# Side-chain changes in a nanobody designed against a Bacillota transposase

The target is a transposase from Bacillota, possibly a single domain of it: MAKYSPEFKLHVVNEYLQGTLGYRLLAKKYQMSSPSPIKDWVRQYDQNGKSGLEPKENQGYTGEFKLNVLNSMKAPGASYSQTAIHFGISETGTIANWNAILLKEGGRGII

The starting nanobody, numbered sequentially like the target: QVQLQESGGGLVQAGGSLRLSCAASGNISPNRLRGWYRQAPGKEREFVAAIHVLGDAIYADSVKGRFTISRDNAKNTVYLQMNSLKPEDTAVYYCASGVRDYWGQGTQVTVSS

Co-folded model of the target and the binder:
């Protein structure tokens, strides 16, 4: 069960970005037993924007994000492994799959 | 090494405009959140604006309607268009990548009355 709504997570992330409170004090402000969830939300937002705060079953990569990742692969010396690390993607096979779809179907296949 | 390089700062009269640029080099992920912070003498560093690679932007209330953040993902560069500048906007402006993970050296913006 999702303990926190995506709206609440986004609110806390925005407060962290805009304010001076660290993770510990923000957790205290919202009566949370640990700052770990806030750290996770900030990382998720950093990696995937608003969609990174959705429940796991709803989390997906947008077509625009996929295309941005694939555009970075055009740089000389780019690798799937380094690109996955840079974009916070847990599996390099994900990027390889997007690239295969792009080559076969163009941008519409990625969306 | 990871580098963020700000440019575009300077002296400007109140009501004027400046455009700040922040180019990233090295191993900074293009996907990471990019933002601008500022610090006036004797004050804490404060958030100005941030933009995600997908175009989502967040602004501090004090700059909404006057400042616009944008990014060129191909150049790994973010911009801050600052319009209707006020003396209160005088500060060193810092570019950041990630959520406060990497910082530039800062660029001075001075707004005279």
């Amino acid at each position: 069960m999702a303990k926190y709504s995506p709206e609440f997570k986004l609110h806390v992330v925005n407060e962290y970005l805009q304010g001076t409170l660290g993770y510990r004090l923000l957790a205290k402000k919202y009566q949370m037993s640990s700052p770990s969830p806030i750290k996770d939300w900030v990382r998720q937002y950093d990696q995937n924007g608003k969609s990174g705060l959705e429940p796991k079953e709803n989390q997906g990569y947008t077509g625009e994000f996929k295309l941005n990742v694939l555009n970075s692969m055009k740089a000389p010396g780019a690798s799937y492994s380094q690109t996955a690390i840079h974009f916070g993607i847990s599996e390099t096979g994900t990027i390889a799959n997007w690239n295969a779809i792009l080559l076969k179907e163009g941008g519409r296949g990625i969306i | 090494q990871v580098q963020l390089q700000e440019s575009g700062g300077g002296l400007v009269q109140a009501g004027g405009s400046l455009r700040l640029s922040c180019a990233a080099s090295g191993n900074i992920s293009p996907n990471r959140l990019r933002g601008w912070y500022r610090q006036a003498p004797g004050k804490e560093r404060e958030f100005v604006a941030a933009i995600h690679v997908l175009g989502d932007a967040i602004y501090a209330d004090s700059v909404k309607g006057r400042f616009t953040i944008s990014r060129d993902n191909a150049k790994n560069t973010v911009y801050l268009q600052m319009n209707s500048l006020k003396p209160e906007d005088t500060a060193v402006y810092y570019c950041a990548s990630g959520v406060r993970d990497y910082w530039g050296q800062g660029t001075q913006v001075t707004v005279s009355s």

All structures and outcomes here are computed predictions, and none has been checked by experiment.

## Round 1: isoleucine 58 to leucine

Changing isoleucine 58 to leucine, in the nanobody's CDR2 loop, is predicted to be tolerated. The swap keeps a hydrophobic side chain and only moves its branch point. Neither version has a reliable placement on the target, and the starting design remains the running best.

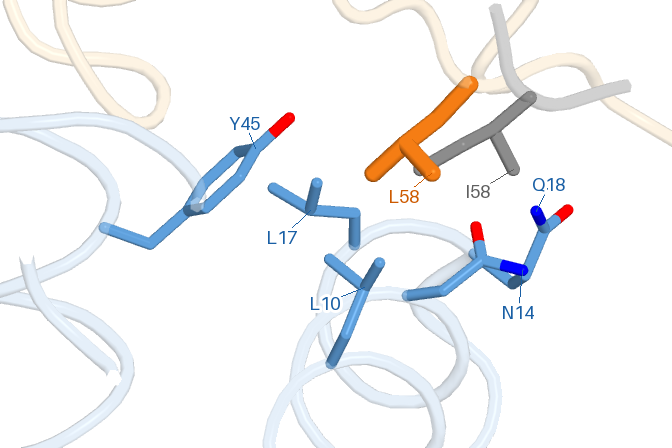
Binder isoleucine 58 to leucine with target Leu10, Asn14, Leu17, Gln18 and Tyr45; in all close-ups the old side chain is gray, the new one orange and the target's residues blue. The close-ups each come from a single predicted structure, whose polar contacts are dashed; only those that persist from model to model count as bonds in the text.

## Round 2: arginine 32 to tyrosine and valine 99 to leucine

The calculation disfavors arginine 32 to tyrosine in CDR1 combined with valine 99 to leucine in CDR3. The pair removes a positive charge and enlarges a hydrophobic side chain. With the docking uncertain before and after, no contact explains the decline. Both changes are dropped.

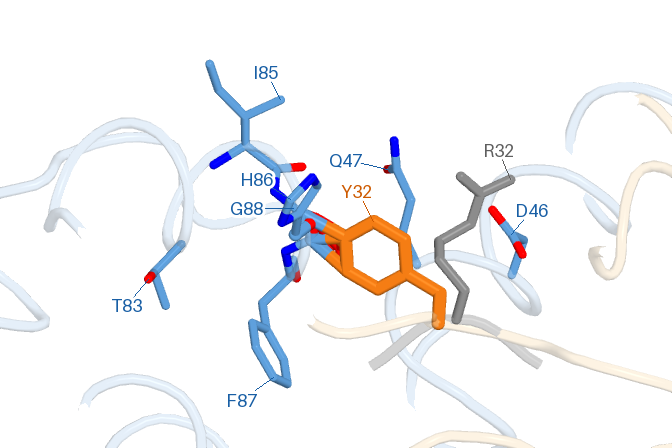
Binder arginine 32 to tyrosine with target residues including Asp46, Gln47, His86 and Phe87.

## Round 3: leucine 54 to tyrosine

Leucine 54 to tyrosine, in CDR2, leaves the prediction about level. Tyrosine offers an aromatic face and a hydroxyl, but the binder still finds no dependable position. The change is not kept.

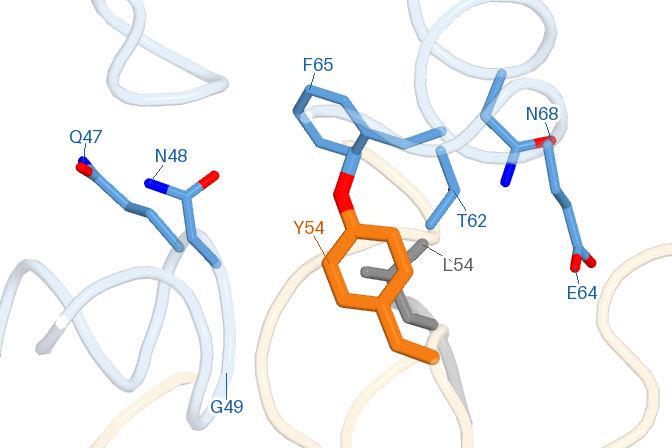
Binder leucine 54 to tyrosine with target residues including Gln47, Asn48, Gly49 and Phe65.

## Round 4: proline 30 to glycine

In CDR1, proline 30 to glycine is predicted to be neutral. Removing the proline ring frees the backbone, and Gly30 is modelled grazing the target's Asp46 and Gln47. This faint contact brings no advantage, so proline stays.

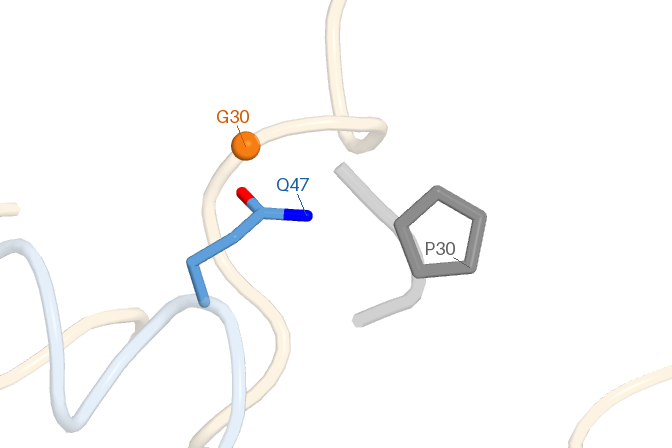
Binder proline 30 to glycine with target Gln47, the old binder laid onto the new pose.

## Round 5: leucine 33 to glutamate

Leucine 33 to glutamate, also in CDR1, is predicted to be tolerated. A hydrophobic side chain becomes charged, but without a settled interface the result says little about what the position needs. Leucine is retained.

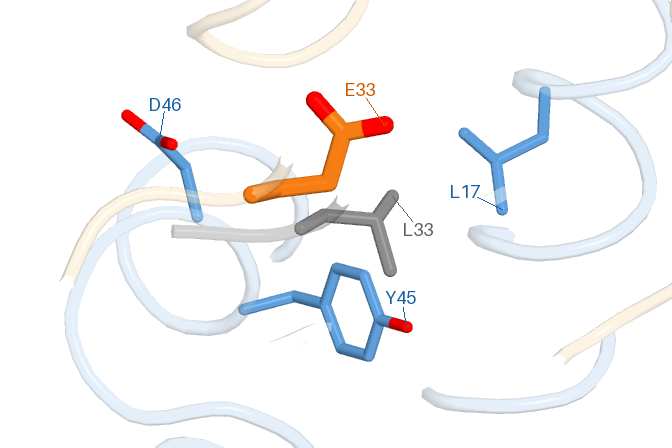
Binder leucine 33 to glutamate with target Leu17, Tyr45 and Asp46.

## Round 6: arginine 32 to serine, glycine 98 to serine and valine 99 to alanine

Arginine 32 to serine in CDR1, with glycine 98 to serine and valine 99 to alanine in CDR3, makes little difference to the calculation. All three positions now carry small side chains, and the placement remains unresolved. None is carried forward.

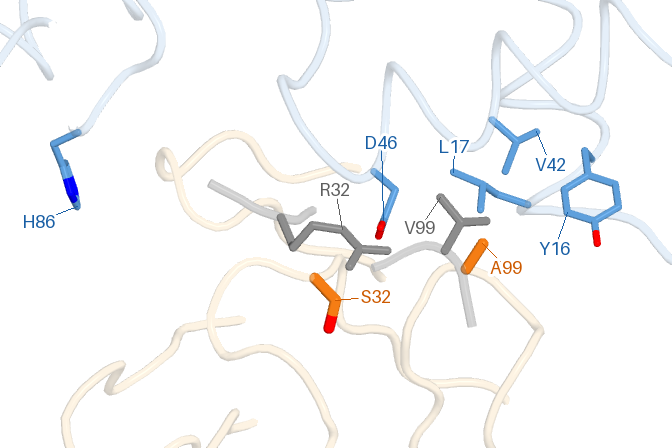
Binder valine 99 to alanine and arginine 32 to serine with target Tyr16, Leu17, Val42, Asp46 and His86.

## Round 7: glycine 98 to phenylalanine

The calculation is indifferent to glycine 98 to phenylalanine. Adding a large ring to CDR3 yields no trustworthy docking, and glycine stays.

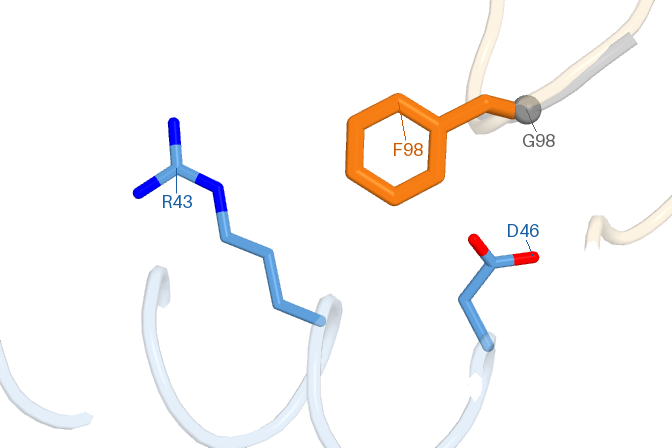
Binder glycine 98 to phenylalanine with target Arg43 and Asp46, the old binder laid onto the new pose.

## Round 8: valine 99 to isoleucine and arginine 100 to tyrosine

Together, valine 99 to isoleucine and arginine 100 to tyrosine are predicted to be tolerated. CDR3 becomes more hydrophobic and loses a charge, yet no reliable interface forms. The running best is unchanged.

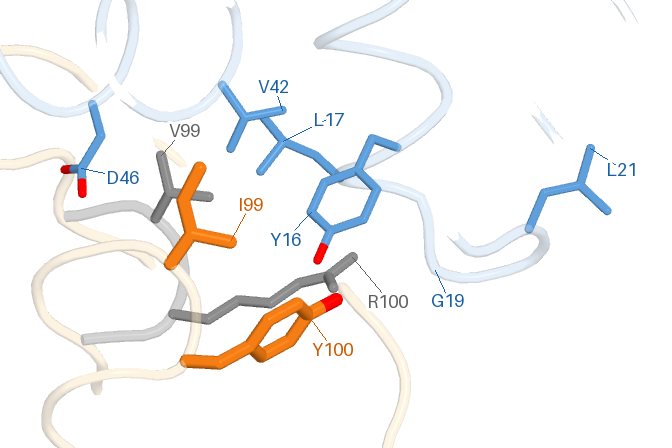
Binder valine 99 to isoleucine and arginine 100 to tyrosine with target residues including Tyr16, Leu17, Val42 and Asp46.

## Round 9: aspartate 101 to asparagine

Aspartate 101 to asparagine is neither favored nor disfavored. It removes a negative charge from CDR3 while preserving shape, but the binder's position stays uncertain. Aspartate remains.

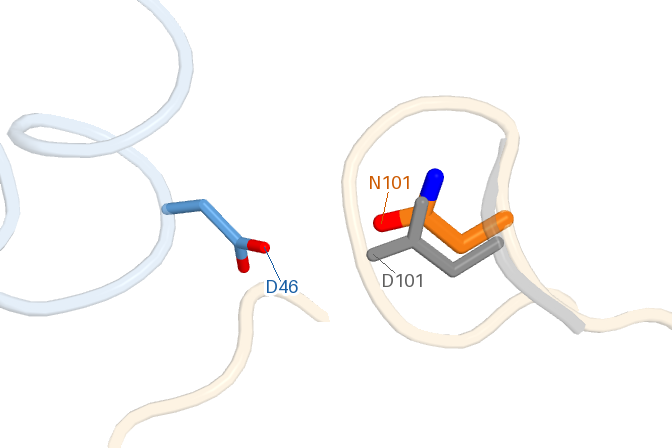
Binder aspartate 101 to asparagine with target Asp46.

## Round 10: serine 29 to valine, leucine 33 to proline and aspartate 56 to tyrosine

Serine 29 to valine and leucine 33 to proline in CDR1, with aspartate 56 to tyrosine in CDR2, are predicted to be damaging. Proline restricts the backbone and removes its amide hydrogen, which could disturb the loop. No dependable contacts support that reading, however, and the changes cannot be separated. All are discarded.

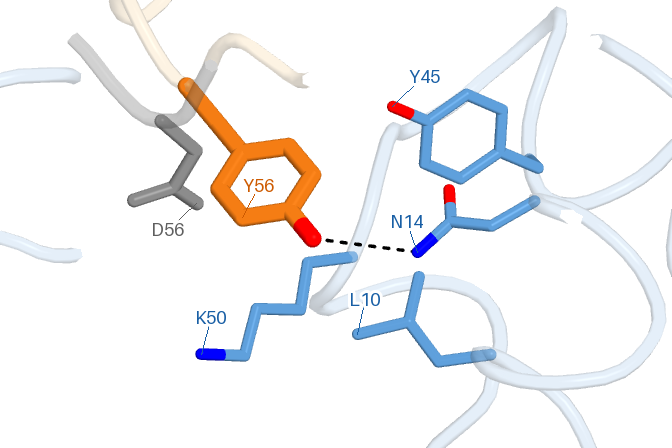
Binder aspartate 56 to tyrosine with target Leu10, Asn14, Tyr45 and Lys50.

## Round 11: serine 29 to arginine

Serine 29 to arginine, in CDR1, is favored by the calculation and gives a new running best. The binder now has a defined placement. Its Arg32 forms a salt bridge with the target's Asp46, while its Leu33 rests on target Leu17 and Tyr45 and hydrogen-bonds through its backbone to Asp46. Arg29 itself only brushes the target's Gln47, too little to explain the gain, so its effect may be indirect.

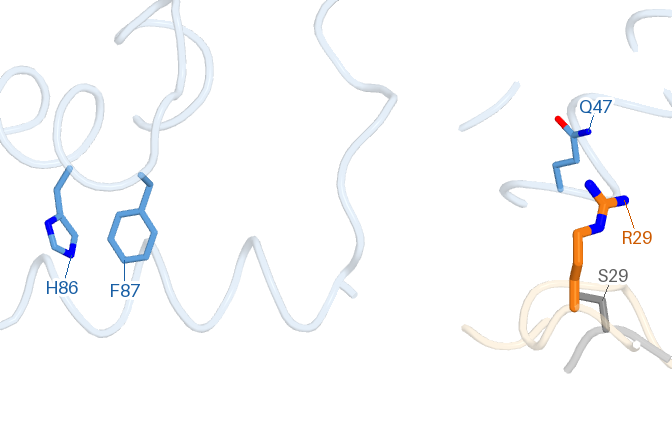
Binder serine 29 to arginine with target Gln47, His86 and Phe87.

## Round 12: arginine 32 to threonine, leucine 33 to isoleucine and isoleucine 58 to leucine

The calculation disfavors arginine 32 to threonine and leucine 33 to isoleucine in CDR1, made with isoleucine 58 to leucine in CDR2. The defined placement is lost. Threonine is short and uncharged, so it cannot reproduce the salt bridge to target Asp46. Isoleucine branches close to the backbone and may fit target Leu17 and Tyr45 less well. Binder Ile58 had only marginal contacts, making the CDR1 changes the likelier cause, though neither is isolated. The set is dropped.

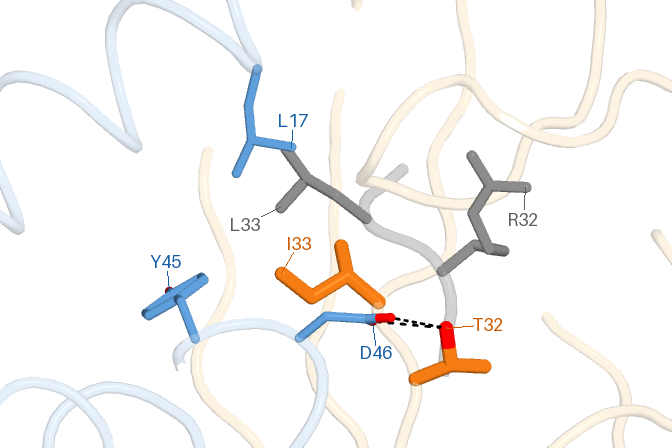
Binder leucine 33 to isoleucine and arginine 32 to threonine with target Leu17, Tyr45 and Asp46.

## Round 13: histidine 52 to aspartate, valine 53 to lysine and arginine 100 to phenylalanine

Histidine 52 to aspartate and valine 53 to lysine in CDR2, with arginine 100 to phenylalanine in CDR3, are predicted to be strongly advantageous. All three enter the running best.

The binder's His52 hydrogen-bonded to the backbone of target Tyr45, Asp46 and Gly49. Asp52 instead lies against Tyr45 and Gly49 and bonds to the backbone of Lys50, where its carboxylate can accept an amide hydrogen. Binder Val53 had no consistent contact, whereas Lys53 reaches the backbone of target Gln47 and lies along Asn48. These residues end a target helix, where exposed carbonyls suit a positive hydrogen-bond donor.

In CDR3, Phe100 gives up the arginine's bonds to the backbone of target Tyr16, Gly19 and Leu21, but extends its packing from Tyr16 to Leu17, a natural partner for a hydrophobic ring. Binder Leu33 also gains packing on target Asp46, and Ile58 on target Asn14. The credit belongs to the three changes jointly.

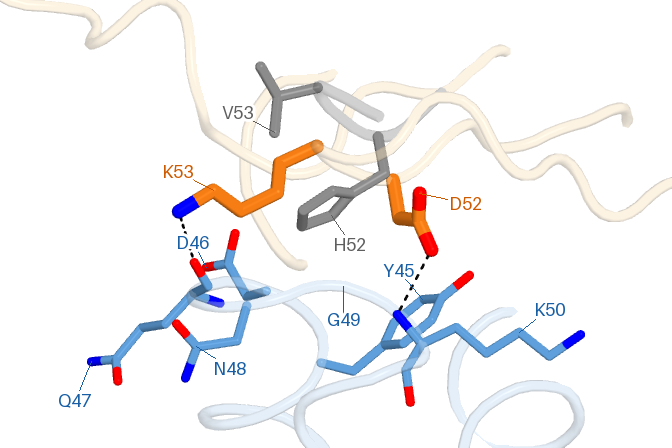
Binder histidine 52 to aspartate and valine 53 to lysine with the target stretch from Tyr45 to Lys50.

## Round 14: aspartate 52 to glutamine

Aspartate 52 to glutamine, in CDR2, is strongly disfavored. The longer, neutral side chain leaves the target's Tyr45 and the Lys50 backbone, bonding instead to the Gln47 backbone and lying against Asn48 and Gly49. Binder Lys53 loses its packing on Asn48, and a new contact between binder Ile58 and target Tyr45 does not compensate. Glutamine seems to intrude on its neighbor's site while vacating one that suits a short acceptor. Aspartate stays.

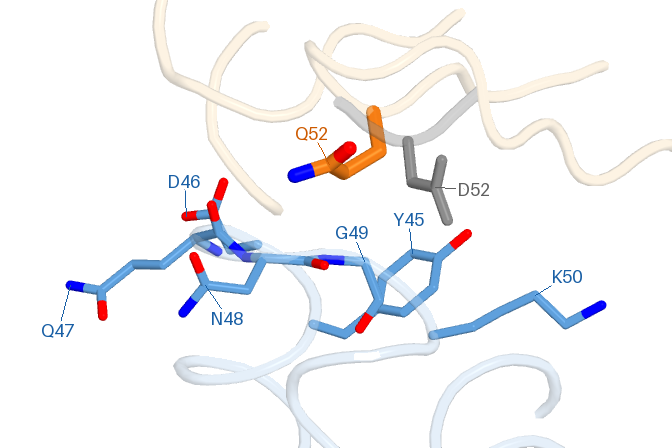
Binder aspartate 52 to glutamine with the target stretch from Tyr45 to Lys50.

## Round 15: aspartate 56 to alanine

Changing aspartate 56 to alanine in CDR2 is predicted to be severely damaging. The binder no longer docks reliably, although Asp56 had only skimmed the target's Tyr45 and Lys50. Such light contacts do not explain the loss. The carboxylate may attract Lys50 from a distance or support the loop's shape, and it is retained.

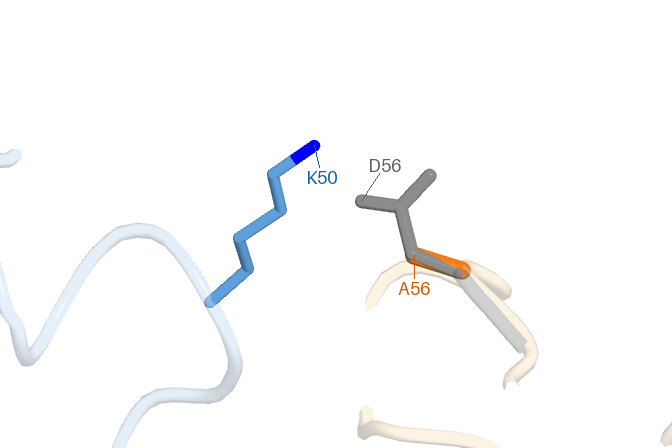
Binder aspartate 56 to alanine with target Lys50, the variant laid onto the earlier design's pose.

## Round 16: arginine 32 to lysine and leucine 54 to arginine

The calculation strongly disfavors arginine 32 to lysine in CDR1 paired with leucine 54 to arginine in CDR2. Lys32 keeps the salt bridge to target Asp46 but loses the packing, perhaps because it lacks arginine's broad, flat end group. Position 54 stays peripheral, exchanging light touches on target Asn48 and Lys50 for one on Gly60 while remaining near Ser51.

Binder Asp52 also loses its packing on target Tyr45. New hydrogen bonds, from the binder's Leu33 backbone to the Asp46 backbone and from its Lys53 to Asn48, do not offset the losses. Either change could be responsible, and neither is kept.

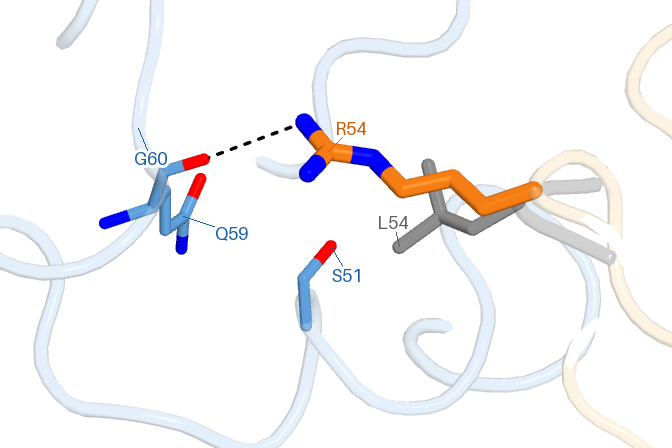
Binder leucine 54 to arginine with target Ser51, Gln59 and Gly60, the old binder laid onto the new pose.

## Round 17: leucine 33 to glutamine, isoleucine 58 to glycine and valine 99 to arginine

Leucine 33 to glutamine in CDR1, isoleucine 58 to glycine in CDR2 and valine 99 to arginine in CDR3 are together predicted to be highly damaging. Leu33 had covered the target's Leu17, Tyr45 and Asp46, Ile58 its Asn14, and Val99 its Tyr16, Leu17, Val42 and Asp46. The variant has no credible docking. Putting polar groups against this largely hydrophobic patch while deleting a side chain nearby probably dismantles the core, though the individual shares are unknown. All three are rejected.

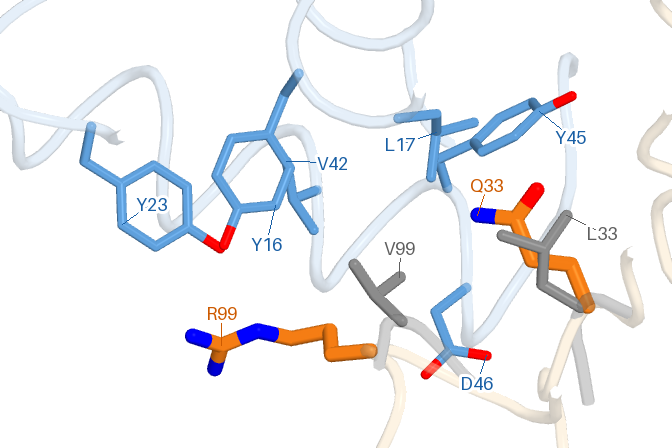
Binder valine 99 to arginine and leucine 33 to glutamine with target residues including Tyr16, Leu17, Val42 and Tyr45, the variant laid onto the earlier design's pose.

## Round 18: asparagine 31 to leucine

Asparagine 31 to leucine, in CDR1, is predicted to be advantageous and joins the running best. Asn31 lightly touched the target's Asp46, and Leu31 adds only a glancing contact with Gln47. Nearby, binder Leu33 gains a backbone-to-backbone hydrogen bond with Asp46, suggesting that the loop sits better. That bond also appears in round 16, so it does not guarantee a gain by itself.

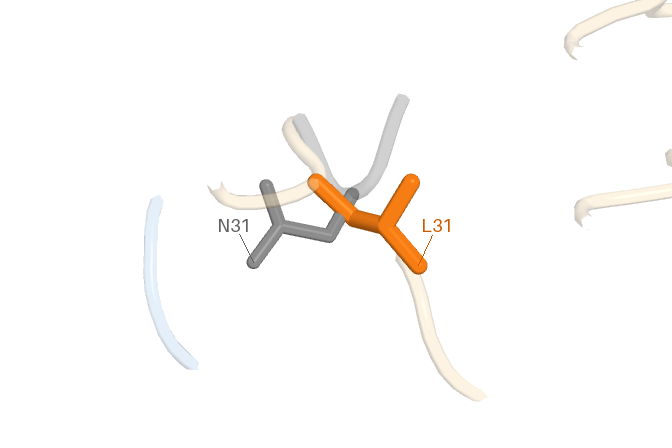
Binder asparagine 31 to leucine, with no target residue close enough to be drawn.

## Round 19: leucine 54 to asparagine and isoleucine 58 to leucine

The calculation favors leucine 54 to asparagine with isoleucine 58 to leucine, both in CDR2, and the pair is carried forward. Asn54 keeps the same slight contacts with target Asn48 and Ser51, a polar edge that may suit an amide. Leu58 extends its packing from target Asn14 to Leu10 and Tyr45, plausibly because leucine carries its bulk farther from the backbone. Neither change is isolated here. The same change at 58 is neutral in round 1, so any benefit probably depends on an established interface.

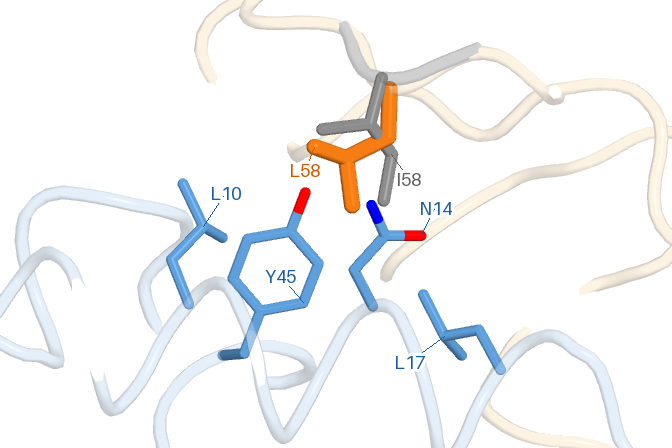
Binder isoleucine 58 to leucine with target Leu10, Asn14, Leu17 and Tyr45.

## The resulting design and what the target asks of a binder

The round 19 design is the best overall, strongly favored over the start and with a confidently predicted interface. It carries Arg29, Leu31, Asp52, Lys53, Asn54, Leu58 and Phe100.

Its sequence is: QVQLQESGGGLVQAGGSLRLSCAASGNIRPLRLRGWYRQAPGKEREFVAAIDKNGDALYADSVKGRFTISRDNAKNTVYLQMNSLKPEDTAVYYCASGVFDYWGQGTQVTVSS

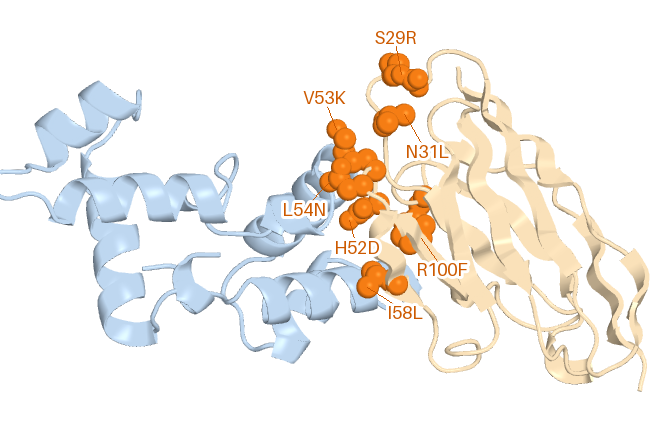
The whole final complex, with the target pale blue, the binder pale orange and the side chains that differ from the start as orange spheres.

The predictions favor hydrophobic cover for the target's helical face around Tyr16, Leu17, Val42 and Tyr45. Binder Leu33, Val99 and Phe100 supply it, with Leu58 extending it toward target Leu10 and Asn14. From the framework, Phe47 rests on target Leu17 and Gln18, and Tyr37 hydrogen-bonds to the Leu17 backbone.

The target's stretch from Asp46 to Lys50 appears to need precisely placed polar groups. The favored arrangement has binder Arg32 paired with Asp46, Lys53 donating to the Gln47 backbone, a short Asp52 accepting from the Lys50 backbone, and Asp56 against Lys50. Binder Arg29 and Leu31 are also favored despite little direct contact. Binder Asp101 lies near the like-charged target Asp46, a possible weakness that is not probed once the binder is docked.

The predictions argue most clearly against glutamine at binder position 52 and alanine at 56. With less certainty, because those changes come in groups, they also argue against replacing Arg32, even with lysine, and against giving up the hydrophobic side chains at 33, 58 and 99.